# Antibody Fv designs against a bacterial DUF5679 domain-containing protein

This site on a bacterial DUF5679 domain-containing protein posed a problem of mixed chemistry. Arginines lay beside a loop rich in cysteine and glycine and a patch of aromatic residues, so a binder had to accommodate positive charge, exposed backbone and nonpolar surface together. All structures, and all verdicts on whether a change helped or hurt binding, came from computation, not measurement.

Target: MIKKILAPVQAWILLQGKCVGCGRNLSGAKKVEISGSLQKVICRCSRIYVFDKRRGRYHRATFEEAGYGKN

Starting Fv: VH: QVQLVQSGAEVKETGESLNISCKVSGNSKTVNIISWVRQMPGNGLEWMGRININILYINYRPSFQGHVTISADKSTSTAYLQWRSLKASDTAMYYCARLDVEFEDDPEIRIGFDIWGQGTMVTVSS VL: EIVMTQSPLTLPVTPGAPASISCRSSQSLLNSDGKNALDWYLQKPGQSPQLLIYLASKRASGVPDRFSGSGSGTDFTLKISRVEAEDVGVYYCMQHRSLADFGQGTRLEIK

Folding the sequences together gives this model.
Amino acid sequence: MIKKILAPVQAWILLQGKCVGCGRNLSGAKKVEISGSLQKVICRCSRIYVFDKRRGRYHRATFEEAGYGKN
Amino acid sequence: QVQLVQSGAEVKETGESLNISCKVSGNSKTVNIISWVRQMPGNGLEWMGRININILYINYRPSFQGHVTISADKSTSTAYLQWRSLKASDTAMYYCARLDVEFEDDPEIRIGFDIWGQGTMVTVSS
Amino acid sequence: EIVMTQSPLTLPVTPGAPASISCRSSQSLLNSDGKNALDWYLQKPGQSPQLLIYLASKRASGVPDRFSGSGSGTDFTLKISRVEAEDVGVYYCMQHRSLADFGQGTRLEIK
Repeated sequence: MIKKILAPVQAWILLQGKCVGCGRNLSGAKKVEISGSLQKVICRCSRIYVFDKRRGRYHRATFEEAGYGKN
Repeated sequence: QVQLVQSGAEVKETGESLNISCKVSGNSKTVNIISWVRQMPGNGLEWMGRININILYINYRPSFQGHVTISADKSTSTAYLQWRSLKASDTAMYYCARLDVEFEDDPEIRIGFDIWGQGTMVTVSS
Repeated sequence: EIVMTQSPLTLPVTPGAPASISCRSSQSLLNSDGKNALDWYLQKPGQSPQLLIYLASKRASGVPDRFSGSGSGTDFTLKISRVEAEDVGVYYCMQHRSLADFGQGTRLEIK
């Protein structure tokens, strides 16, 4: 229930290029190239996102995109 | 059950090197973010730094950066705390602790240090 | 770095009486997700610390309901409704919004 109420706000925060957890700007975060248009973006708080350079947008990294699913 | 198993107590002299370890034991498939926490004799807890073992991303408290090295071995799920040259003031109990993370949530929920190692006592004599 | 200030530093309590411990942070611990990155830990004599309360107010697994946490932003409280002998130890608050910082600790003692 509470997660559904917070999801639109979190989506808005991420659209502004900010970490939905700690609120830091993701533009200054550590970046690791994944593929031609995609970057893994690691917030200082250790939360992980993907930046799509073609769309100019962030999304939350999936378990696999973060590198946790190799096992 | 997931456990953090630390290496045994150490008695060292000033100037010696030291590497202590913290192994994530058990069937863990979750994110492993391991912090090192110092407790000097008679004192409180001090967070020193952390490593995300899965991606080898390290953060130090600035006062500890350059004084210790945090590292990990991904294949053994083991974190390390290392000194190149010990000082008497390094005498302390050292804990490792895992930050519990529920990755399914958006954003991920951080539950705090839900699992602690048993501690490694390090005694440094001059 | 966020300064975490606990009070009192020593808390003598009669068995069965309530206890209250304050923790204040130099910066807000309220994250963008609406949650406070504030935990409470108990270190019993000779033991590793153990988690009591996370997200300011949620009890960790196995923690008795006589323990409760409250507060938001910069001002947080741990309460024990009826102190028992097994509650002796040092209580720490810890922030994990920005890296991590512990409070100085509050030593709870039975009178």

Numbering runs sequentially along each chain. Each design was built on the best one so far, called the baseline.

## 1. Heavy-chain P107E/R110D/F113L

With heavy-chain P107E/R110D/F113L, the modelled interface deteriorated. In CDR-H3, P107 had rested against target Q10 and V20, and R110 had lain along target R47 while hydrogen-bonding to the C45 backbone. F113 had no stable contact. The variant could not be placed reliably, but two new carboxylates may have suited these partly nonpolar contacts poorly.

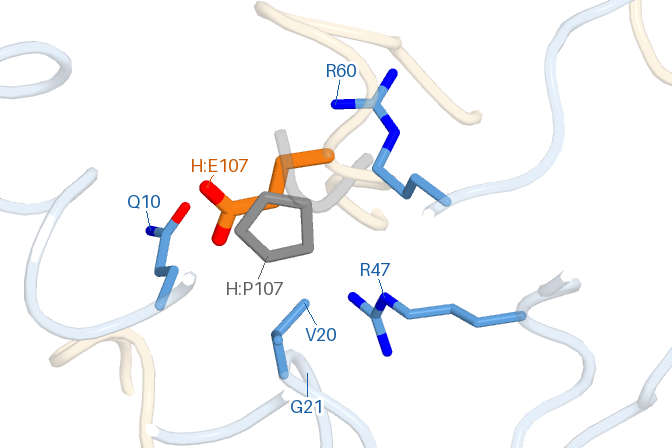
Heavy-chain P107E overlaid on the earlier pose, with the old side chain gray, the new one orange and target Q10, V20, R47 and R60 blue. Only one of the repeated predictions is pictured each time, with dashes for its possible hydrogen bonds; only those that persist from model to model count as bonds in the text.

## 2. Heavy-chain V31Q/R110E and light-chain L99E

Heavy-chain V31Q/R110E with light-chain L99E also made the modelled interface worse. Heavy-chain V31 had touched target Y68, and light-chain L99 had grazed R44. Reversing the charge at heavy-chain 110 might have been expected to relieve repulsion from target R47, yet no dependable pose emerged.

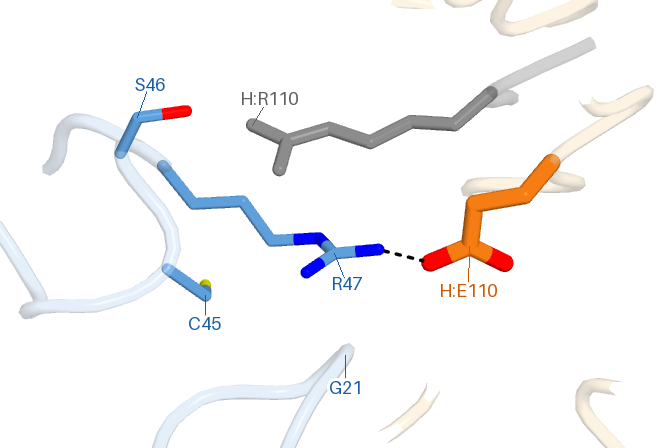
Heavy-chain R110E near target C45, S46 and R47.

## 3. Heavy-chain N52F/P107I and light-chain N31R

The modelled interface deteriorated under heavy-chain N52F/P107I and light-chain N31R. Phenylalanine could not keep heavy-chain N52's hydrogen bond to target Y68, isoleucine lacked proline's backbone constraint, and arginine brought positive charge to a position touching target G21. With the pose uncertain, any of these could have been responsible.

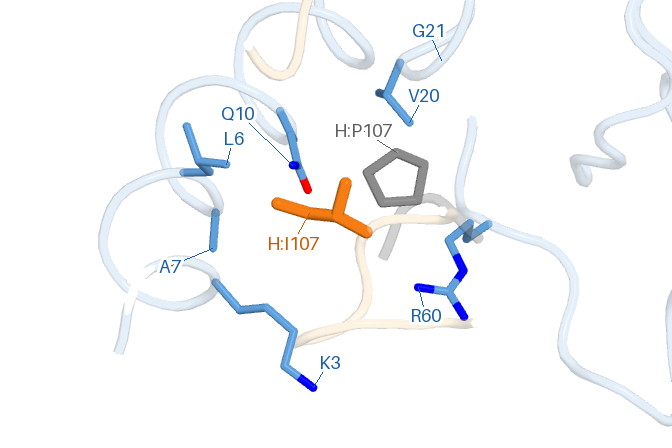
Heavy-chain P107I overlaid on the earlier pose near target Q10, V20 and G21.

## 4. Light-chain S98D/L99E

Light-chain S98D/L99E improved the modelled interface and became the baseline. In CDR-L3, the hydrogen bond from S98 to target R24 became a salt bridge from D98, and the marginal contact of L99 with target R44 became a salt bridge from E99. Charge complementarity probably explained the gain, though neither change was tested alone.

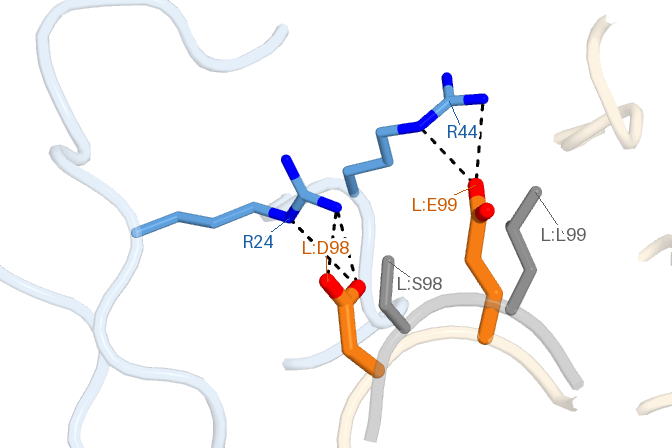
Light-chain S98D/L99E beside target R24 and R44.

## 5. Heavy-chain N59M/R110E and light-chain G34Y

Heavy-chain N59M/R110E plus light-chain G34Y weakened the modelled interface. Heavy-chain N59 and R110 had hydrogen-bonded to the backbone of target R44 and C45, respectively, and neither replacement offered a side-chain donor. Light-chain G34 had made no lasting contact. Losing those bonds may have mattered, but the new binding geometry was unresolved.

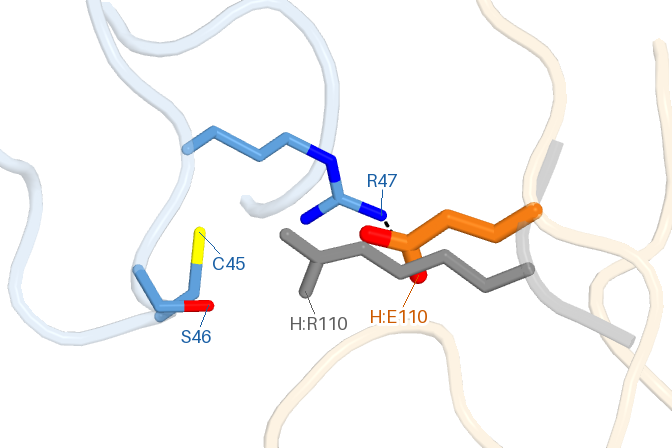
Heavy-chain R110E next to target C45, S46 and R47.

## 6. Heavy-chain R50P and light-chain N31R/S32V

After heavy-chain R50P and light-chain N31R/S32V, the modelled interface deteriorated sharply. Heavy-chain R50 had hydrogen-bonded to the target R44 backbone. Light-chain S32 had bonded to the V20 backbone, with N31 just brushing G21. Proline removed a donor and could have distorted the start of CDR-H2, although no reliable pose was available to confirm this.

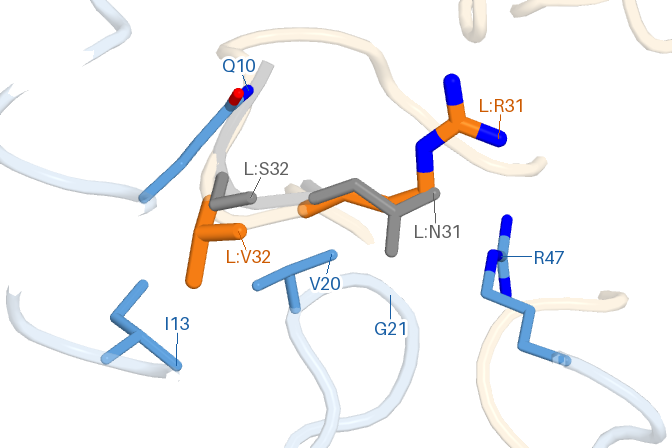
Light-chain N31R/S32V overlaid on the earlier pose near target I13, V20, G21 and R47.

## 7. Heavy-chain N54Y/D105G and light-chain N31E

Heavy-chain N54Y/D105G with light-chain N31E gave a poorer modelled interface. Heavy-chain N54 had leaned on target Y68, while D105 had formed a salt bridge with K3 and a backbone hydrogen bond to R60. Light-chain N31 had hardly reached G21. Glycine may have loosened CDR-H3, or tyrosine crowded Y68, but the variant's placement was too uncertain to tell.

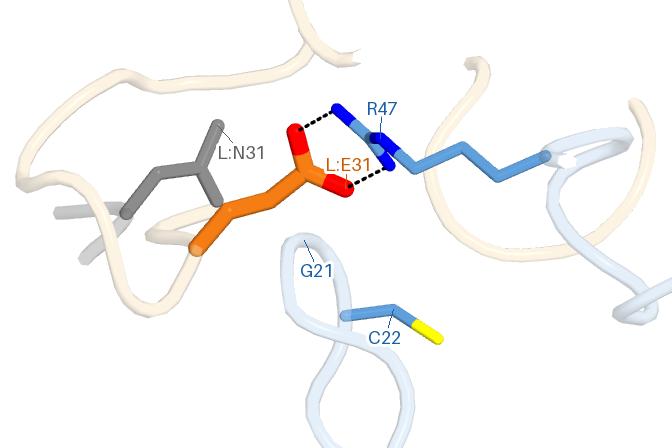
Light-chain N31E near target G21, C22 and R47.

## 8. Heavy-chain D105H/R110F and light-chain E99L

The modelled interface improved with heavy-chain D105H/R110F and light-chain E99L, and all three were carried forward. Heavy-chain F110 lay across target C45, S46 and R47, giving up arginine's hydrogen bond but removing a like-charge pairing. A neutral ring plausibly suited this surface better than either charge.

Heavy-chain H105 held no steady contact, and light-chain L99 returned to nonpolar contact with target R44, so the salt bridges at both positions were dispensable in this combination. Elsewhere, light-chain D33 gained a backbone hydrogen bond with target G21, and heavy-chain F103 lost its bond to R60.

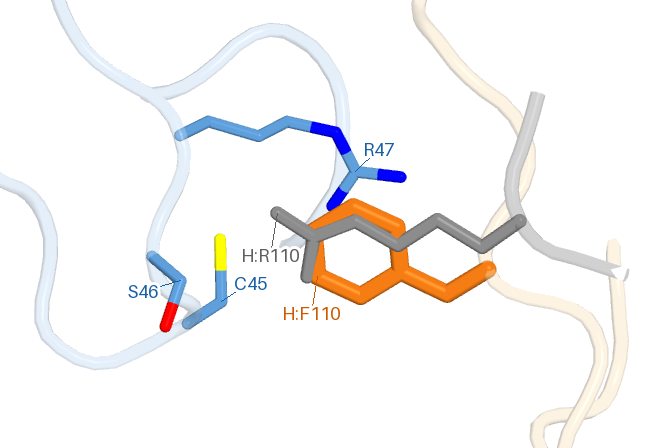
Heavy-chain R110F against target C45, S46 and R47.

## 9. Heavy-chain F110E and light-chain N31E/D98S

Heavy-chain F110E and light-chain N31E/D98S caused a large deterioration in the modelled interface. The changes removed the ring covering target C45–R47, altered the light-chain contact with G21 and C22, and deleted the carboxylate that by then bridged both R24 and R44. Like every earlier design with an acid at heavy-chain 110, this one lacked a trustworthy pose.

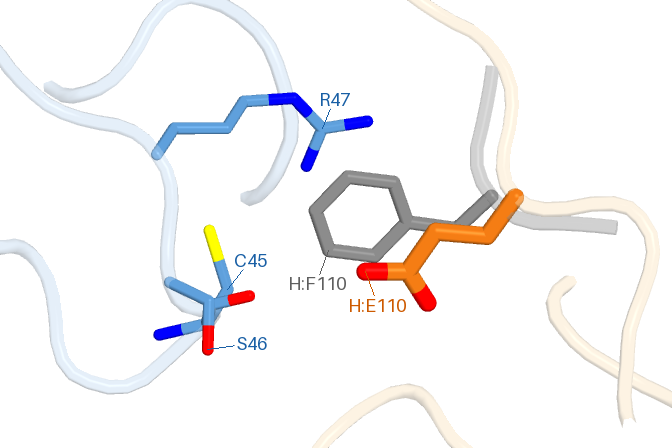
Heavy-chain F110E overlaid on the earlier pose at target C45, S46 and R47.

## 10. Heavy-chain F110I and light-chain N31L/D98S

With heavy-chain F110I and light-chain N31L/D98S, the modelled interface again deteriorated. Heavy-chain I110 reached only target R47, losing C45 and S46. Light-chain L31 kept C22 but lost G21, and S98 offered R24 and R44 hydrogen bonds in place of salt bridges. Reduced coverage and weaker charge pairing probably outweighed the contacts gained elsewhere.

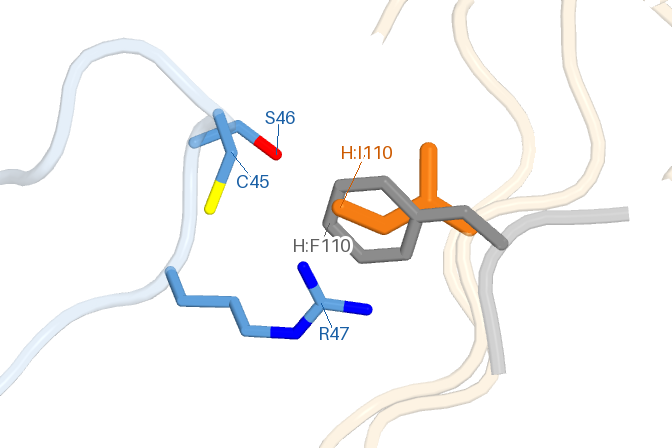
Heavy-chain F110I beside target C45, S46 and R47.

## 11. Heavy-chain D106E and light-chain N31E/D33W

Heavy-chain D106E with light-chain N31E/D33W produced a better modelled interface and the next baseline. Heavy-chain E106 kept the backbone hydrogen bond to target Q10 and the salt bridge with R60, while touching L6 instead of I2. Light-chain E31 still met G21 and C22, and W33 traded a backbone hydrogen bond with G21 for packing against it.

Heavy-chain F103 also regained its bond to target R60, though other contacts were lost. No single change clearly explained the gain, but light-chain N31E, present in two poorer designs, was evidently tolerable here.

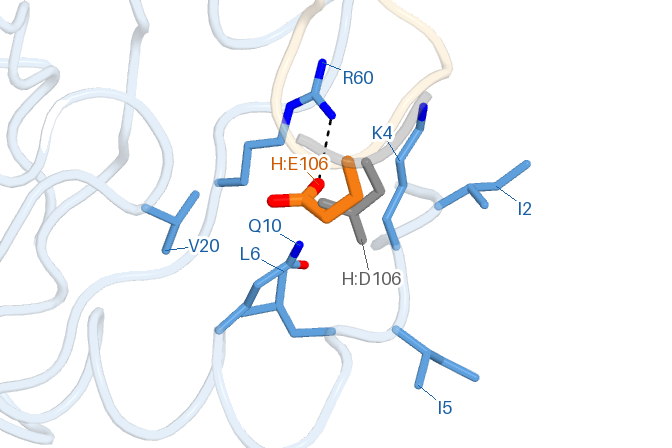
Heavy-chain D106E among target I2, L6, Q10 and R60.

## 12. Heavy-chain R50M/P107Y

Heavy-chain R50M/P107Y made the modelled interface much worse. R50 had hydrogen-bonded to target S46 and the R44 backbone, whereas M50 only skimmed S46. P107 had nestled against target V20, G21 and R47, but Y107 lay against R60 in a shifted pose, and heavy-chain F103 lost R60 and T62. A missing polar anchor and an oversized ring could each have displaced the binder.

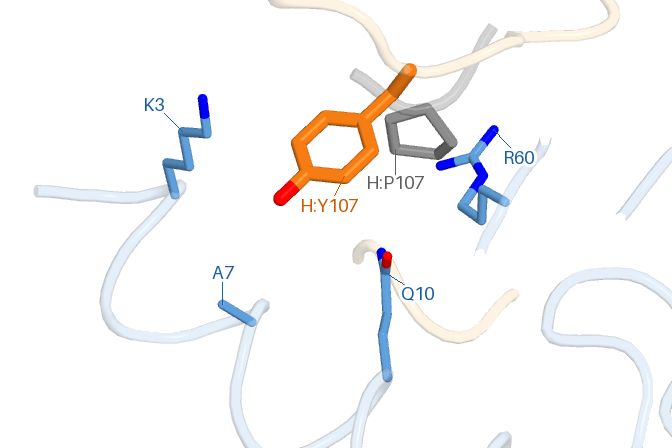
Heavy-chain P107Y near target K3, A7, Q10 and R60, with the old binder overlaid on the new pose.

## 13. Heavy-chain I55Q/P107L

The modelled interface deteriorated markedly with heavy-chain I55Q/P107L. Glutamine put a polar group where I55 had made hydrophobic contact with target I42. Leucine kept position 107 nonpolar, but proline's compact shape may have mattered more beside target V20 and G21. No credible pose was found.

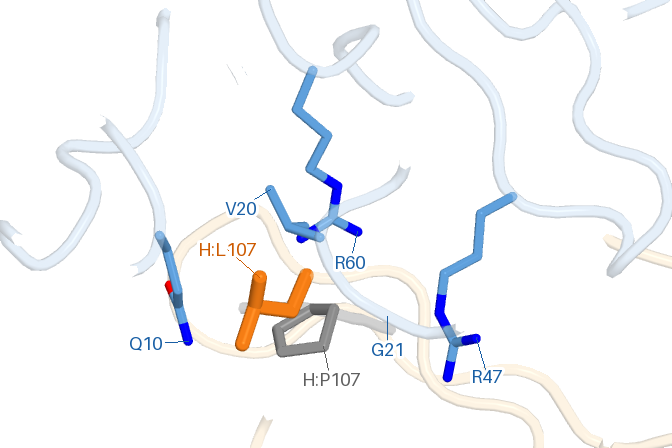
Heavy-chain P107L overlaid on the earlier pose near target V20, G21 and R47.

## 14. Heavy-chain I33T/E104S/P107Y

Heavy-chain I33T/E104S/P107Y likewise left the modelled interface far poorer. I33 had only grazed target S46 and Y68, and E104 had no persistent partner. Losing P107, the only one with substantial contacts, was therefore the likeliest cause, although the pose was uncertain and indirect effects remained possible.

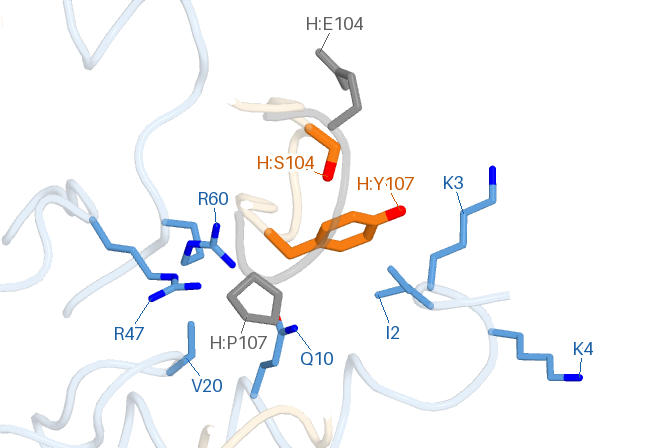
Heavy-chain E104S/P107Y near target K3, Q10, V20, R47 and R60.

## 15. Heavy-chain S28Y/E108W

Under heavy-chain S28Y/E108W, the modelled interface deteriorated. Position 28 made no stable contact before or after. W108 kept the backbone hydrogen bond to target R47 and reached I48 and Y68, but forfeited E108's salt bridges with R47 and R60. Heavy-chain F103 also lost packing with R60 and T62. Between two arginines, charge seemed more useful than bulk.

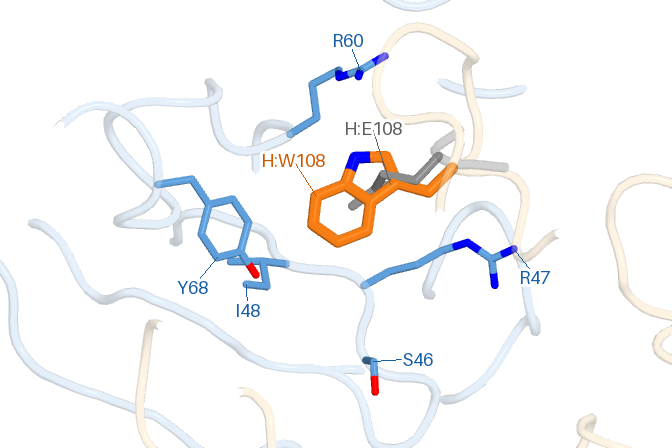
Heavy-chain E108W among target R47, I48, R60 and Y68.

## 16. Heavy-chain E106T and light-chain S32V

Heavy-chain E106T and light-chain S32V improved the modelled interface and were kept. Light-chain V32 retained the backbone hydrogen bond with target G21 and added packing against I13, V20, G21 and G23. Heavy-chain T106 preserved the L6 and Q10 contacts, replacing the R60 salt bridge with a hydrogen bond and packing. The added nonpolar contact may have offset this loss and that of heavy-chain E108's salt bridge with R47.

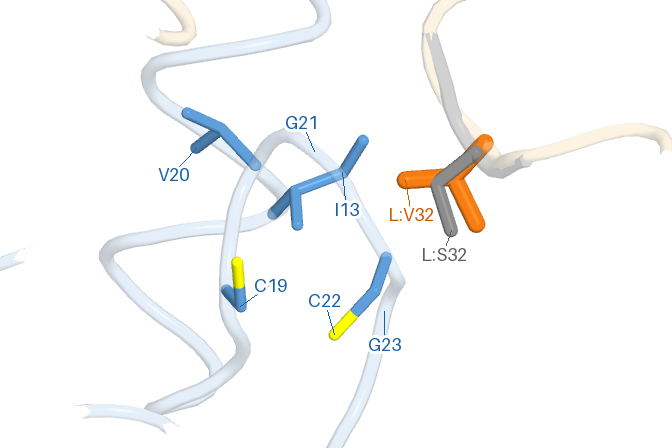
Light-chain S32V beside target I13, V20, G21 and G23.

## The resulting Fv

Design 16 was the best overall, with a confidently predicted interface far better than the starting one. It carried heavy-chain D105H/D106T/R110F and light-chain N31E/S32V/D33W/S98D.

Final Fv: VH: QVQLVQSGAEVKETGESLNISCKVSGNSKTVNIISWVRQMPGNGLEWMGRININILYINYRPSFQGHVTISADKSTSTAYLQWRSLKASDTAMYYCARLDVEFEHTPEIFIGFDIWGQGTMVTVSS VL: EIVMTQSPLTLPVTPGAPASISCRSSQSLLEVWGKNALDWYLQKPGQSPQLLIYLASKRASGVPDRFSGSGSGTDFTLKISRVEAEDVGVYYCMQHRDLADFGQGTRLEIK

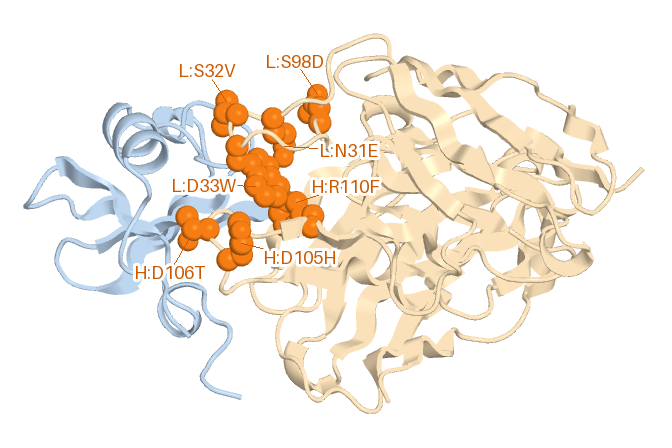
The final complex, with the target pale blue, the binder pale orange and side chains that differ from the start as orange spheres.

## What the target wants

Because changes came in groups, these preferences are inferences. The predictions favored acids facing the target's arginines: light-chain D98 at R24 and R44, heavy-chain E108 at R60, and light-chain E31 at R47. Not every salt bridge was needed, since neutral residues served at heavy-chain 105 and 106 and light-chain 99.

They also favored an aromatic ring at heavy-chain 110 over target C45–R47, and a small hydrophobe at light-chain 32 against I13 and V20. Heavy-chain P107 fitted beside V20 and G21, F103 covered T62, F63, A66 and Y68, and I55 and Y57 met I42. Heavy-chain R50 supplied hydrogen bonds to S46 and the R44 backbone, as N52 did to Y68.

The predictions argued against replacing heavy-chain P107 or R50, placing an acid at heavy-chain 110 or arginine at light-chain 31, and giving up the charge of light-chain D98 or heavy-chain E108.